Side-chain changes in a minibinder against a streptococcal N-acetyltransferase

The target is an N-acetyltransferase from Streptococcus.

Target sequence: MFDDLPEWFGIPESTKEYIDTAGNQICLLAKDSQDYIGFMSLIETSEGFEIDCMGVLKSYQNQGIGSLMMDTLKEFARQKEKTALLVKTLSEAYPSSEYAKTRAFYEKMGFIKSRYLDIWGEELPCLEMSCQF

Starting binder sequence: FFFSFSASSYSNLTKEELEKIIEEEEKKAEEAGEILIYIIAIEYLGGGEIEINLQIFRVPRKQ

Computed backbone of the complex, before any changes:
Amino acid sequence: MFDDLPEWFGIPESTKEYIDTAGNQICLLAKDSQDYIGFMSLIETSEGFEIDCMGVLKSYQNQGIGSLMMDTLKEFARQKEKTALLVKTLSEAYPSSEYAKTRAFYEKMGFIKSRYLDIWGEELPCLEMSCQF
Amino acid sequence: FFFSFSASSYSNLTKEELEKIIEEEEKKAEEAGEILIYIIAIEYLGGGEIEINLQIFRVPRKQ
């Protein structure tokens, strides 16, 4: 699994081992002229896709790039006859203005809170959000 | 929620073909003032071989 790295051209050896055991790599990239300005790493599920990691270059934030990437992902998912998107993020039990903005963005994009999970331990409370369509 | 411009799909690409297609689409998007969004699926086949599938969307830049 790729953590927060948008670099897909050179797959590190540890990533190759992970992919061989965990499945295929899917990513969405956004480019403005010669610059990569946004990315998503994706995990295919039976219902659709899980967004594993997502980012927009800071100088491009608040210009609708995140929404554009999300709309593109939804169109791609519909073409694949998928019905849902998932994301896991830190819940409100972890006080963070950055993650509060992240949750607000997903809510704006039609995600709702789905499940609270114990998969990251007590210090990193996990919230699963889903967008059905 | 409409995506009003066409998407291009490419299957079973080599790495070299992928790079060339992306470079060509970058030039088109730059000339048209568009943002390029693409989805790449990479499957590792063992023995160092990969299978690459690509879908490209060119999106008008908001004014």

All structures and effects on binding described here are computed, and none has been tested by experiment.

(1) The first design makes three changes to the starting binder: Glu26→Gln in the helix, Ile35→Thr in strand 2 and Phe57→Leu in strand 3. Glu26 forms a salt bridge with target Lys31, while Ile35 and Phe57 rest against target Leu68 and Thr72, respectively. Predicted affinity falls sharply, and the starting binder remains the working design. In a shifted pose, Gln26 hydrogen-bonds to target Lys31 and the Ser33 backbone, but Thr35 and Leu57 only graze the target. Losing a charge pair along with nonpolar contact probably explains the fall, although the changes cannot be weighed separately.

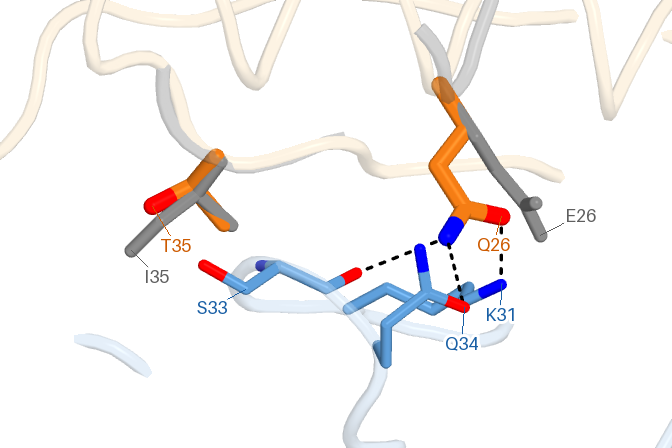
Glu26→Gln and Ile35→Thr near target Lys31, Ser33 and Gln34, with the old binder overlaid on the new pose (old side chains gray, new orange, target residues blue). Only one of the repeated predictions is pictured each time, with dashes for its possible hydrogen bonds; the text goes by what most predictions agree on, which may be fewer bonds.

(2) Tyr38→Val alters a strand 2 residue that lies against target Leu29, pairs with its backbone and hydrogen-bonds to target Tyr36. Predicted affinity rises, and this becomes the working design. Valine gives up the bond to Tyr36 but keeps both interactions with Leu29, while binder Glu26, Ile35 and Leu36 gain contacts with target Gln34, Ile65 and Lys31, respectively. A smaller aliphatic side chain may let the neighboring residues settle more closely.

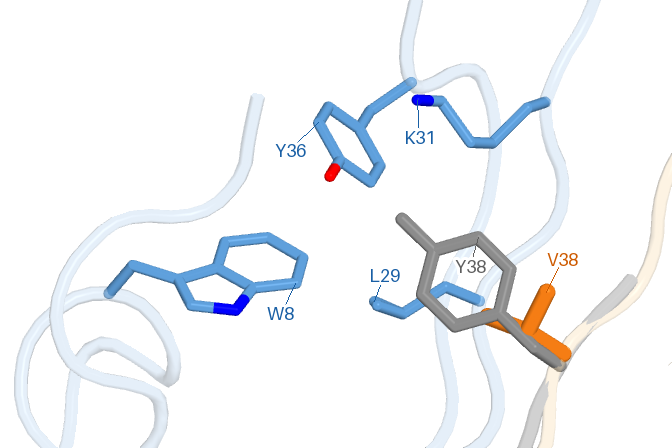
Tyr38→Val among target Trp8, Leu29, Lys31 and Tyr36.

(3) In strand 3, Gln55→Phe replaces a residue that touches target Phe76 and hydrogen-bonds to target Gln79. The result is a large fall in predicted affinity, and the change is dropped. Phe55 meets target Thr72 and Phe76, but the hydrogen bond is gone and the binder sits in a different pose. The rigid ring may be too bulky for the original arrangement.

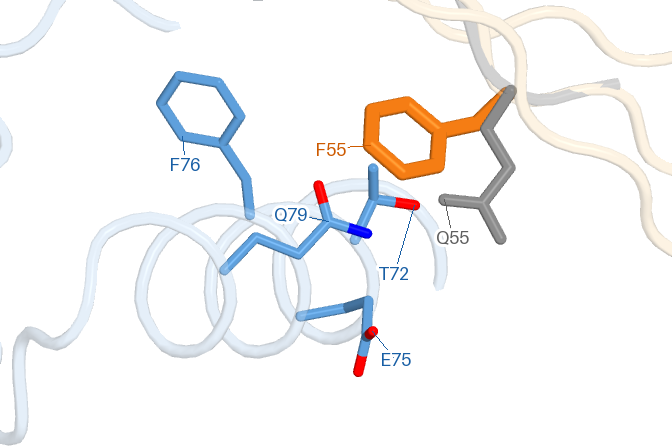
Gln55→Phe with target Thr72, Glu75, Phe76 and Gln79, the old binder superimposed on the new pose.

(4) Ile22→Ser changes a helix residue in contact with target Phe2. Predicted affinity falls, so isoleucine stays. Serine loses that contact and only brushes target Lys31, and binder Val38 and Ile40 no longer nestle against target Leu29 and Cys27. The larger hydrophobic side chain probably helps seat the helix and strand together on the target.

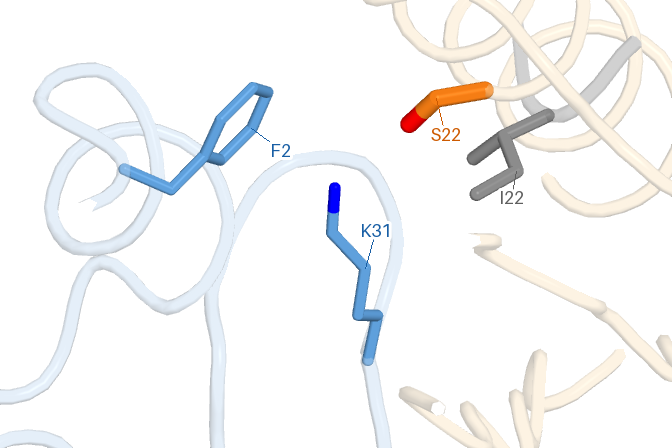
Ile22→Ser with target Phe2 and Lys31.

(5) This design combines Glu19→Arg in the helix with Ile37→Phe and Val38→Ile in strand 2. Glu19 scarcely reaches target Met1, Ile37 sits among target Leu28, Ala30, Leu68, Met69 and Thr72, and Val38 adjoins target Leu29. Predicted affinity falls, and none of the changes is kept. Phe37 loses Leu28, Ile38 retains only its backbone bond to Leu29, and Arg19 skims target Phe9. Binder Ile35 also parts from target Ile65 and Leu68. A poorer fit of the enlarged strand residues is plausible, but no single change is isolated.

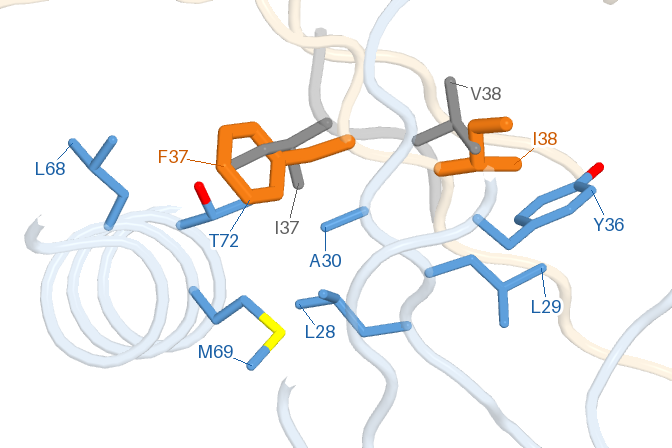
Ile37→Phe and Val38→Ile among target Leu28, Leu29, Ala30, Tyr36, Leu68, Met69 and Thr72.

(6) Glu30→Met in the helix, Ile42→Val in strand 2 and Lys62→Arg in the C-terminal loop come together. Glu30 hydrogen-bonds to target Ser33, Ile42 pairs with the backbone of target Gln25, and Lys62 touches target Leu68. Predicted affinity is essentially unchanged, and the working design stands. Met30 touches Ser33 without the hydrogen bond, Val42 preserves the backbone pairing, and Arg62 adds a salt bridge to target Asp71. The gains and losses may cancel, or each may be small.

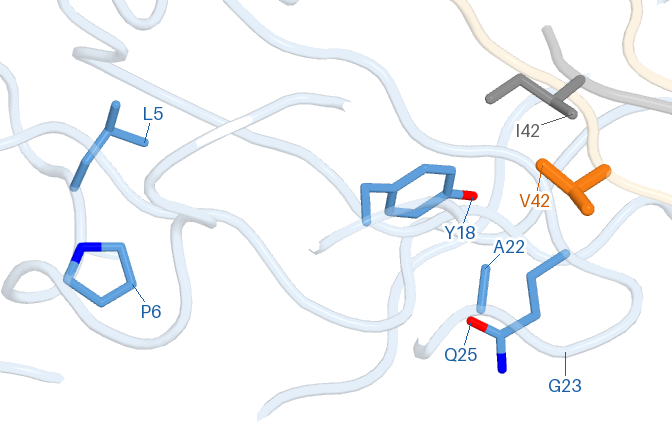
Ile42→Val with target Leu5, Pro6, Tyr18, Ala22, Gly23 and Gln25.

(7) Glu43→Lys reverses the charge of a strand 2 residue lying against target Asn24. Predicted affinity holds about level, and the change is not adopted. Lysine makes the same contact, which suggests that this neutral partner has little preference for either charge.

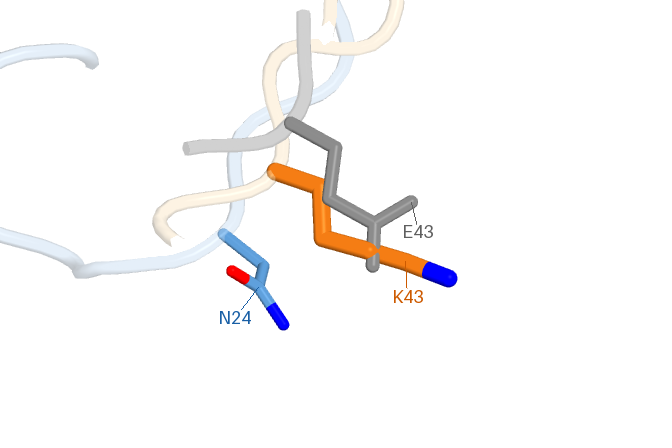
Glu43→Lys beside target Asn24.

(8) Three aromatic residues enter with Lys15→Phe in the helix, Ile40→Tyr in strand 2 and Val59→Phe in strand 3. Lys15 has no lasting target contact, Ile40 touches target Cys27 and pairs with its backbone, and Val59 meets target Leu68. There is little change in predicted affinity, and the working design is retained. Phe15 reaches target Ile19, while Tyr40 and Phe59 keep the old contacts and add target Leu29 and Thr72, respectively. Binder Ile35, Val38 and Tyr44 lose contacts, however, which may offset what the rings gain.

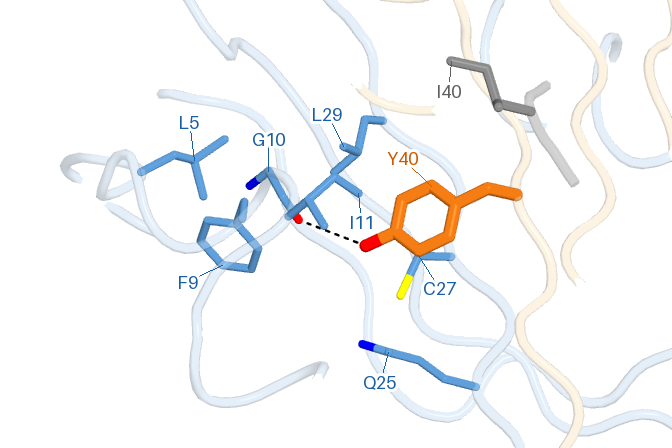
Ile40→Tyr among target Leu5, Phe9, Gly10, Ile11, Gln25, Cys27 and Leu29.

(9) Phe3→Asp and Arg61→Leu alter the terminal loops, alongside Phe57→Asn in strand 3. Phe3 rests on target Asp71, Phe57 spans target Thr72 and Phe76, and Arg61 forms a salt bridge with target Asp32. Predicted affinity falls, and all three changes are discarded. The pose shifts, leaving Asp3 without a stable partner, Asn57 just within reach of Thr72, and Leu61 against target Ile65. The lost aromatic contacts and the lost salt bridge could both contribute.

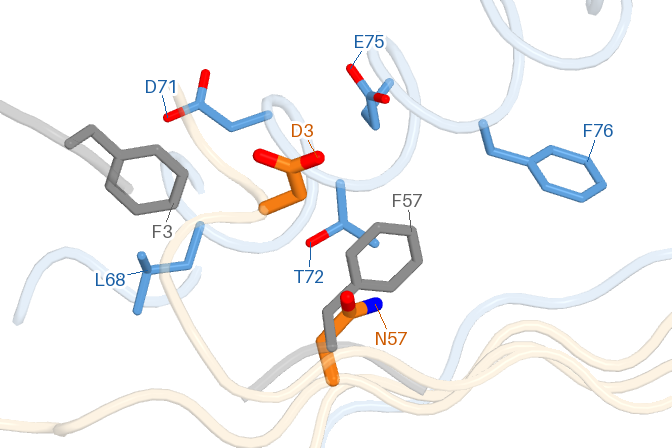
Phe57→Asn and Phe3→Asp with target Leu68, Asp71, Thr72, Glu75 and Phe76.

(10) Val38→Leu returns to the strand 2 residue that touches target Leu29 and bonds to its backbone. Predicted affinity stays about the same, so valine remains. Leucine preserves both interactions. Because it does about as well as valine, the earlier gain over tyrosine seems to owe more to removing the large phenolic ring than to valine's particular shape.

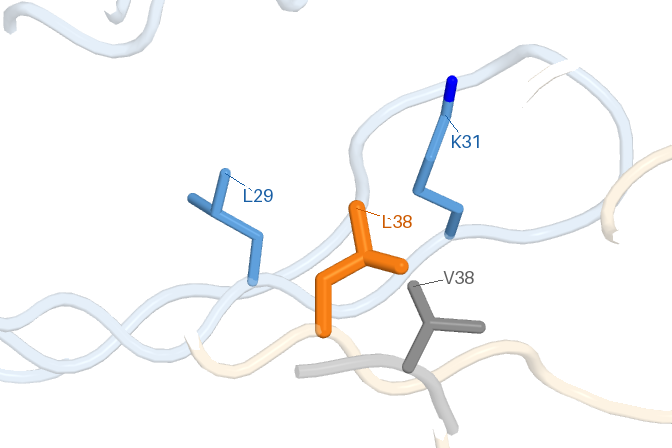
Val38→Leu beside target Leu29 and Lys31.

(11) In the helix, Glu26→Leu replaces the residue that forms a salt bridge with target Lys31 and touches target Gln34. A fall in predicted affinity follows, and glutamate is kept. Leucine lies against target Lys31 and Ser33 but cannot pair with a charge, and binder Glu30 loses its hydrogen bond to Ser33. The negative charge appears to matter here, consistent with the earlier design containing Gln26.

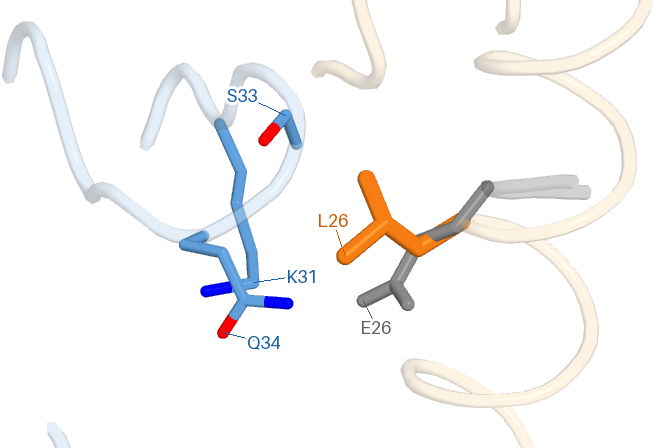
Glu26→Leu with target Lys31, Ser33 and Gln34.

(12) Leu36→Ser alters a strand 2 residue that leans on target Lys31 and hydrogen-bonds to its backbone. Predicted affinity falls steeply, and the change is rejected. The binder adopts a different pose in which Ser36 lacks the backbone bond and makes only glancing contact with target Lys31, Asp32 and Ser33. Serine has the same backbone groups as leucine, so the leucine side chain probably helps hold the strand in position for pairing.

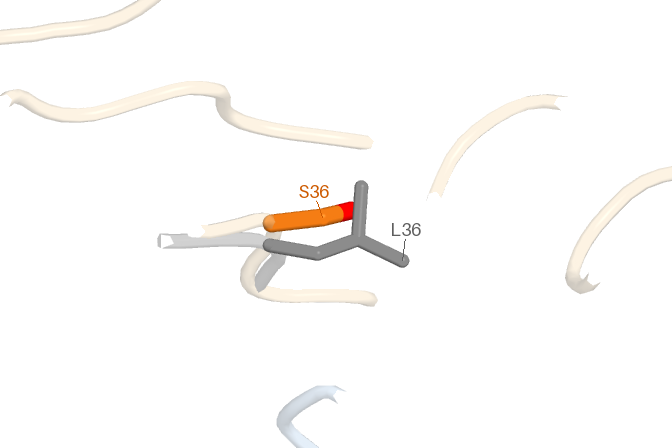
Leu36→Ser, with the old binder overlaid on the new pose and no target residue near enough to draw.

(13) Arg61→Asn changes the C-terminal loop residue that forms a salt bridge with target Asp32. Predicted affinity falls, and arginine stays. The shorter, neutral asparagine finds no consistent partner on the target. Loss of the charge pair is the likely cause, and it may also account for part of the fall in the design containing Leu61.

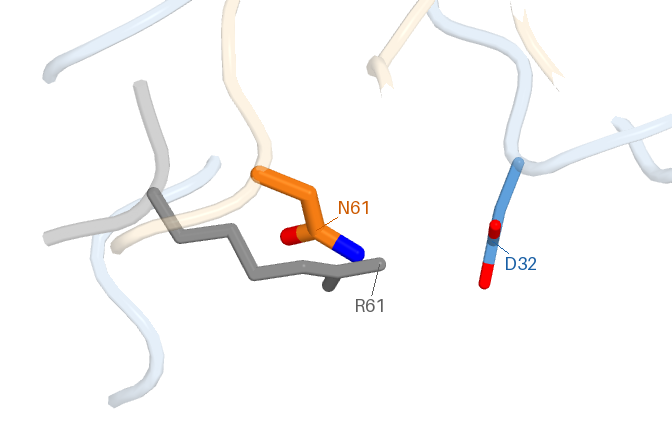
Arg61→Asn with target Asp32.

(14) In the N-terminal loop, Phe3→Val replaces a ring that rests on target Asp71. Predicted affinity hardly moves, and the working design keeps phenylalanine. Valine maintains the contact, so an aromatic ring seems unnecessary at this position.

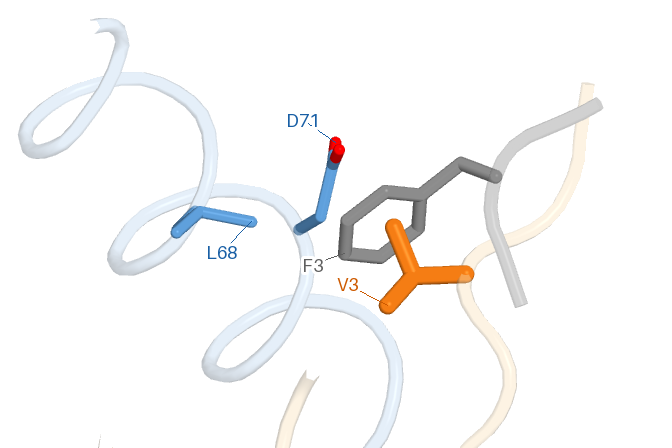
Phe3→Val near target Leu68 and Asp71.

(15) Gln55→Ser revisits the strand 3 residue that touches target Phe76 and hydrogen-bonds to target Gln79. Predicted affinity rises, and serine joins Val38 in the working design. Ser55 still meets Phe76 but lacks the hydrogen bond, while binder Lys62 gains a salt bridge to target Asp71. With serine ahead of glutamine and phenylalanine far behind, the position appears to favor a small side chain, though the contacts alone do not establish why.

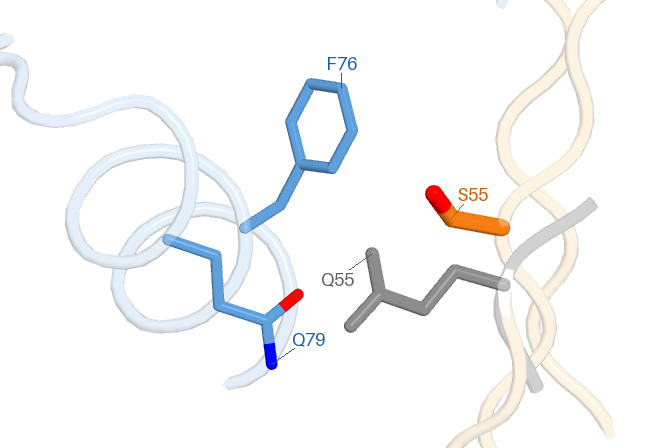
Gln55→Ser beside target Phe76 and Gln79.

(16) Phe1→Ser and Phe5→Tyr in the N-terminal loop accompany Ala41→Arg in strand 2. Phe1 has no persistent target contact, Phe5 lies against target Glu75, and Ala41 only grazes target Gln25 and Ile26. Predicted affinity rises, and all three changes are carried forward. In a shifted pose, Tyr5 hydrogen-bonds to target Glu75 and Gln79, Arg41 lies along Ile26 and forms a salt bridge with target Glu44, and Ser1 remains unengaged. The new polar interactions plausibly outweigh contacts lost by binder Val59 and Lys62, including the bridge to target Asp71, but no change can be credited alone.

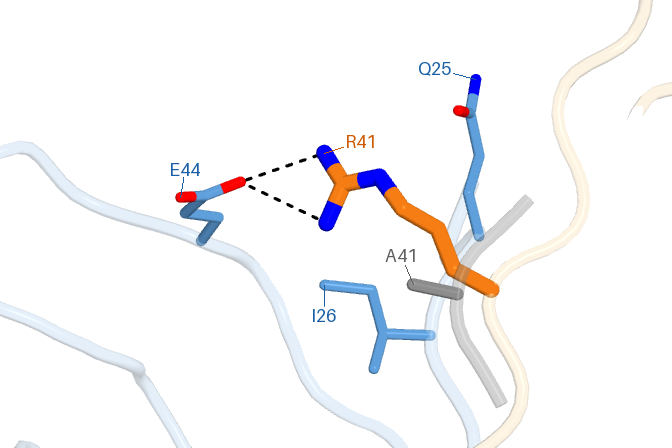
Ala41→Arg with target Gln25, Ile26 and Glu44.

Design 16 is the best overall, with predicted affinity far above that of the starting binder. It carries Phe1→Ser, Phe5→Tyr, Tyr38→Val, Ala41→Arg and Gln55→Ser.

Final binder sequence: SFFSYSASSYSNLTKEELEKIIEEEEKKAEEAGEILIVIIRIEYLGGGEIEINLSIFRVPRKQ

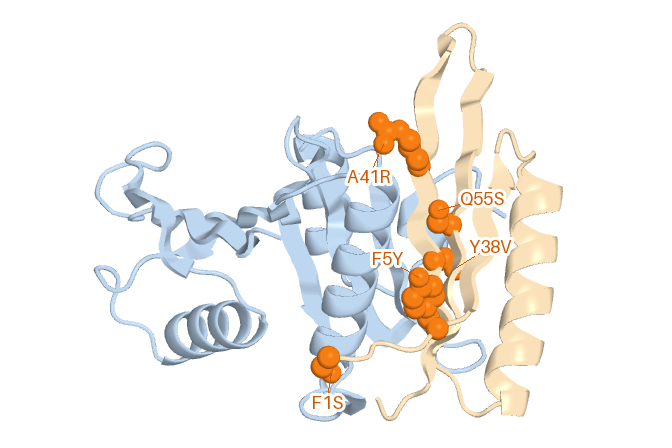
The whole final complex, with the target pale blue, the binder pale orange and side chains that differ from the start as orange spheres.

Against this target, the predictions favor a binder strand whose positions 36, 38, 40 and 42 pair with the backbone of target Lys31, Leu29, Cys27 and Gln25. Aliphatic side chains suit this strand, notably leucine at 36 and valine or leucine at 38, with hydrophobic Ile22 in the helix as likely support. Binder Ile35, Ile37, Ile39 and Phe57 cover the largely nonpolar surface formed by target Leu28, Ala30, Ile65, Leu68, Met69, Thr72 and Phe76, and a small serine fits beside them at 55.

Around this core, the models favor complementary charges, with binder Glu26 facing target Lys31 and binder Arg61 facing target Asp32. Binder Arg41, which reaches target Glu44, and Tyr5, which bonds to target Glu75 and Gln79, are supported only as part of a combined change. The predictions argue against serine at 22 or 36, tyrosine at 38, a bulky ring at 55, and removing the charge at 26 or 61. Less certainly, they also disfavor enlarging Ile37 or shrinking Ile35 and Phe57.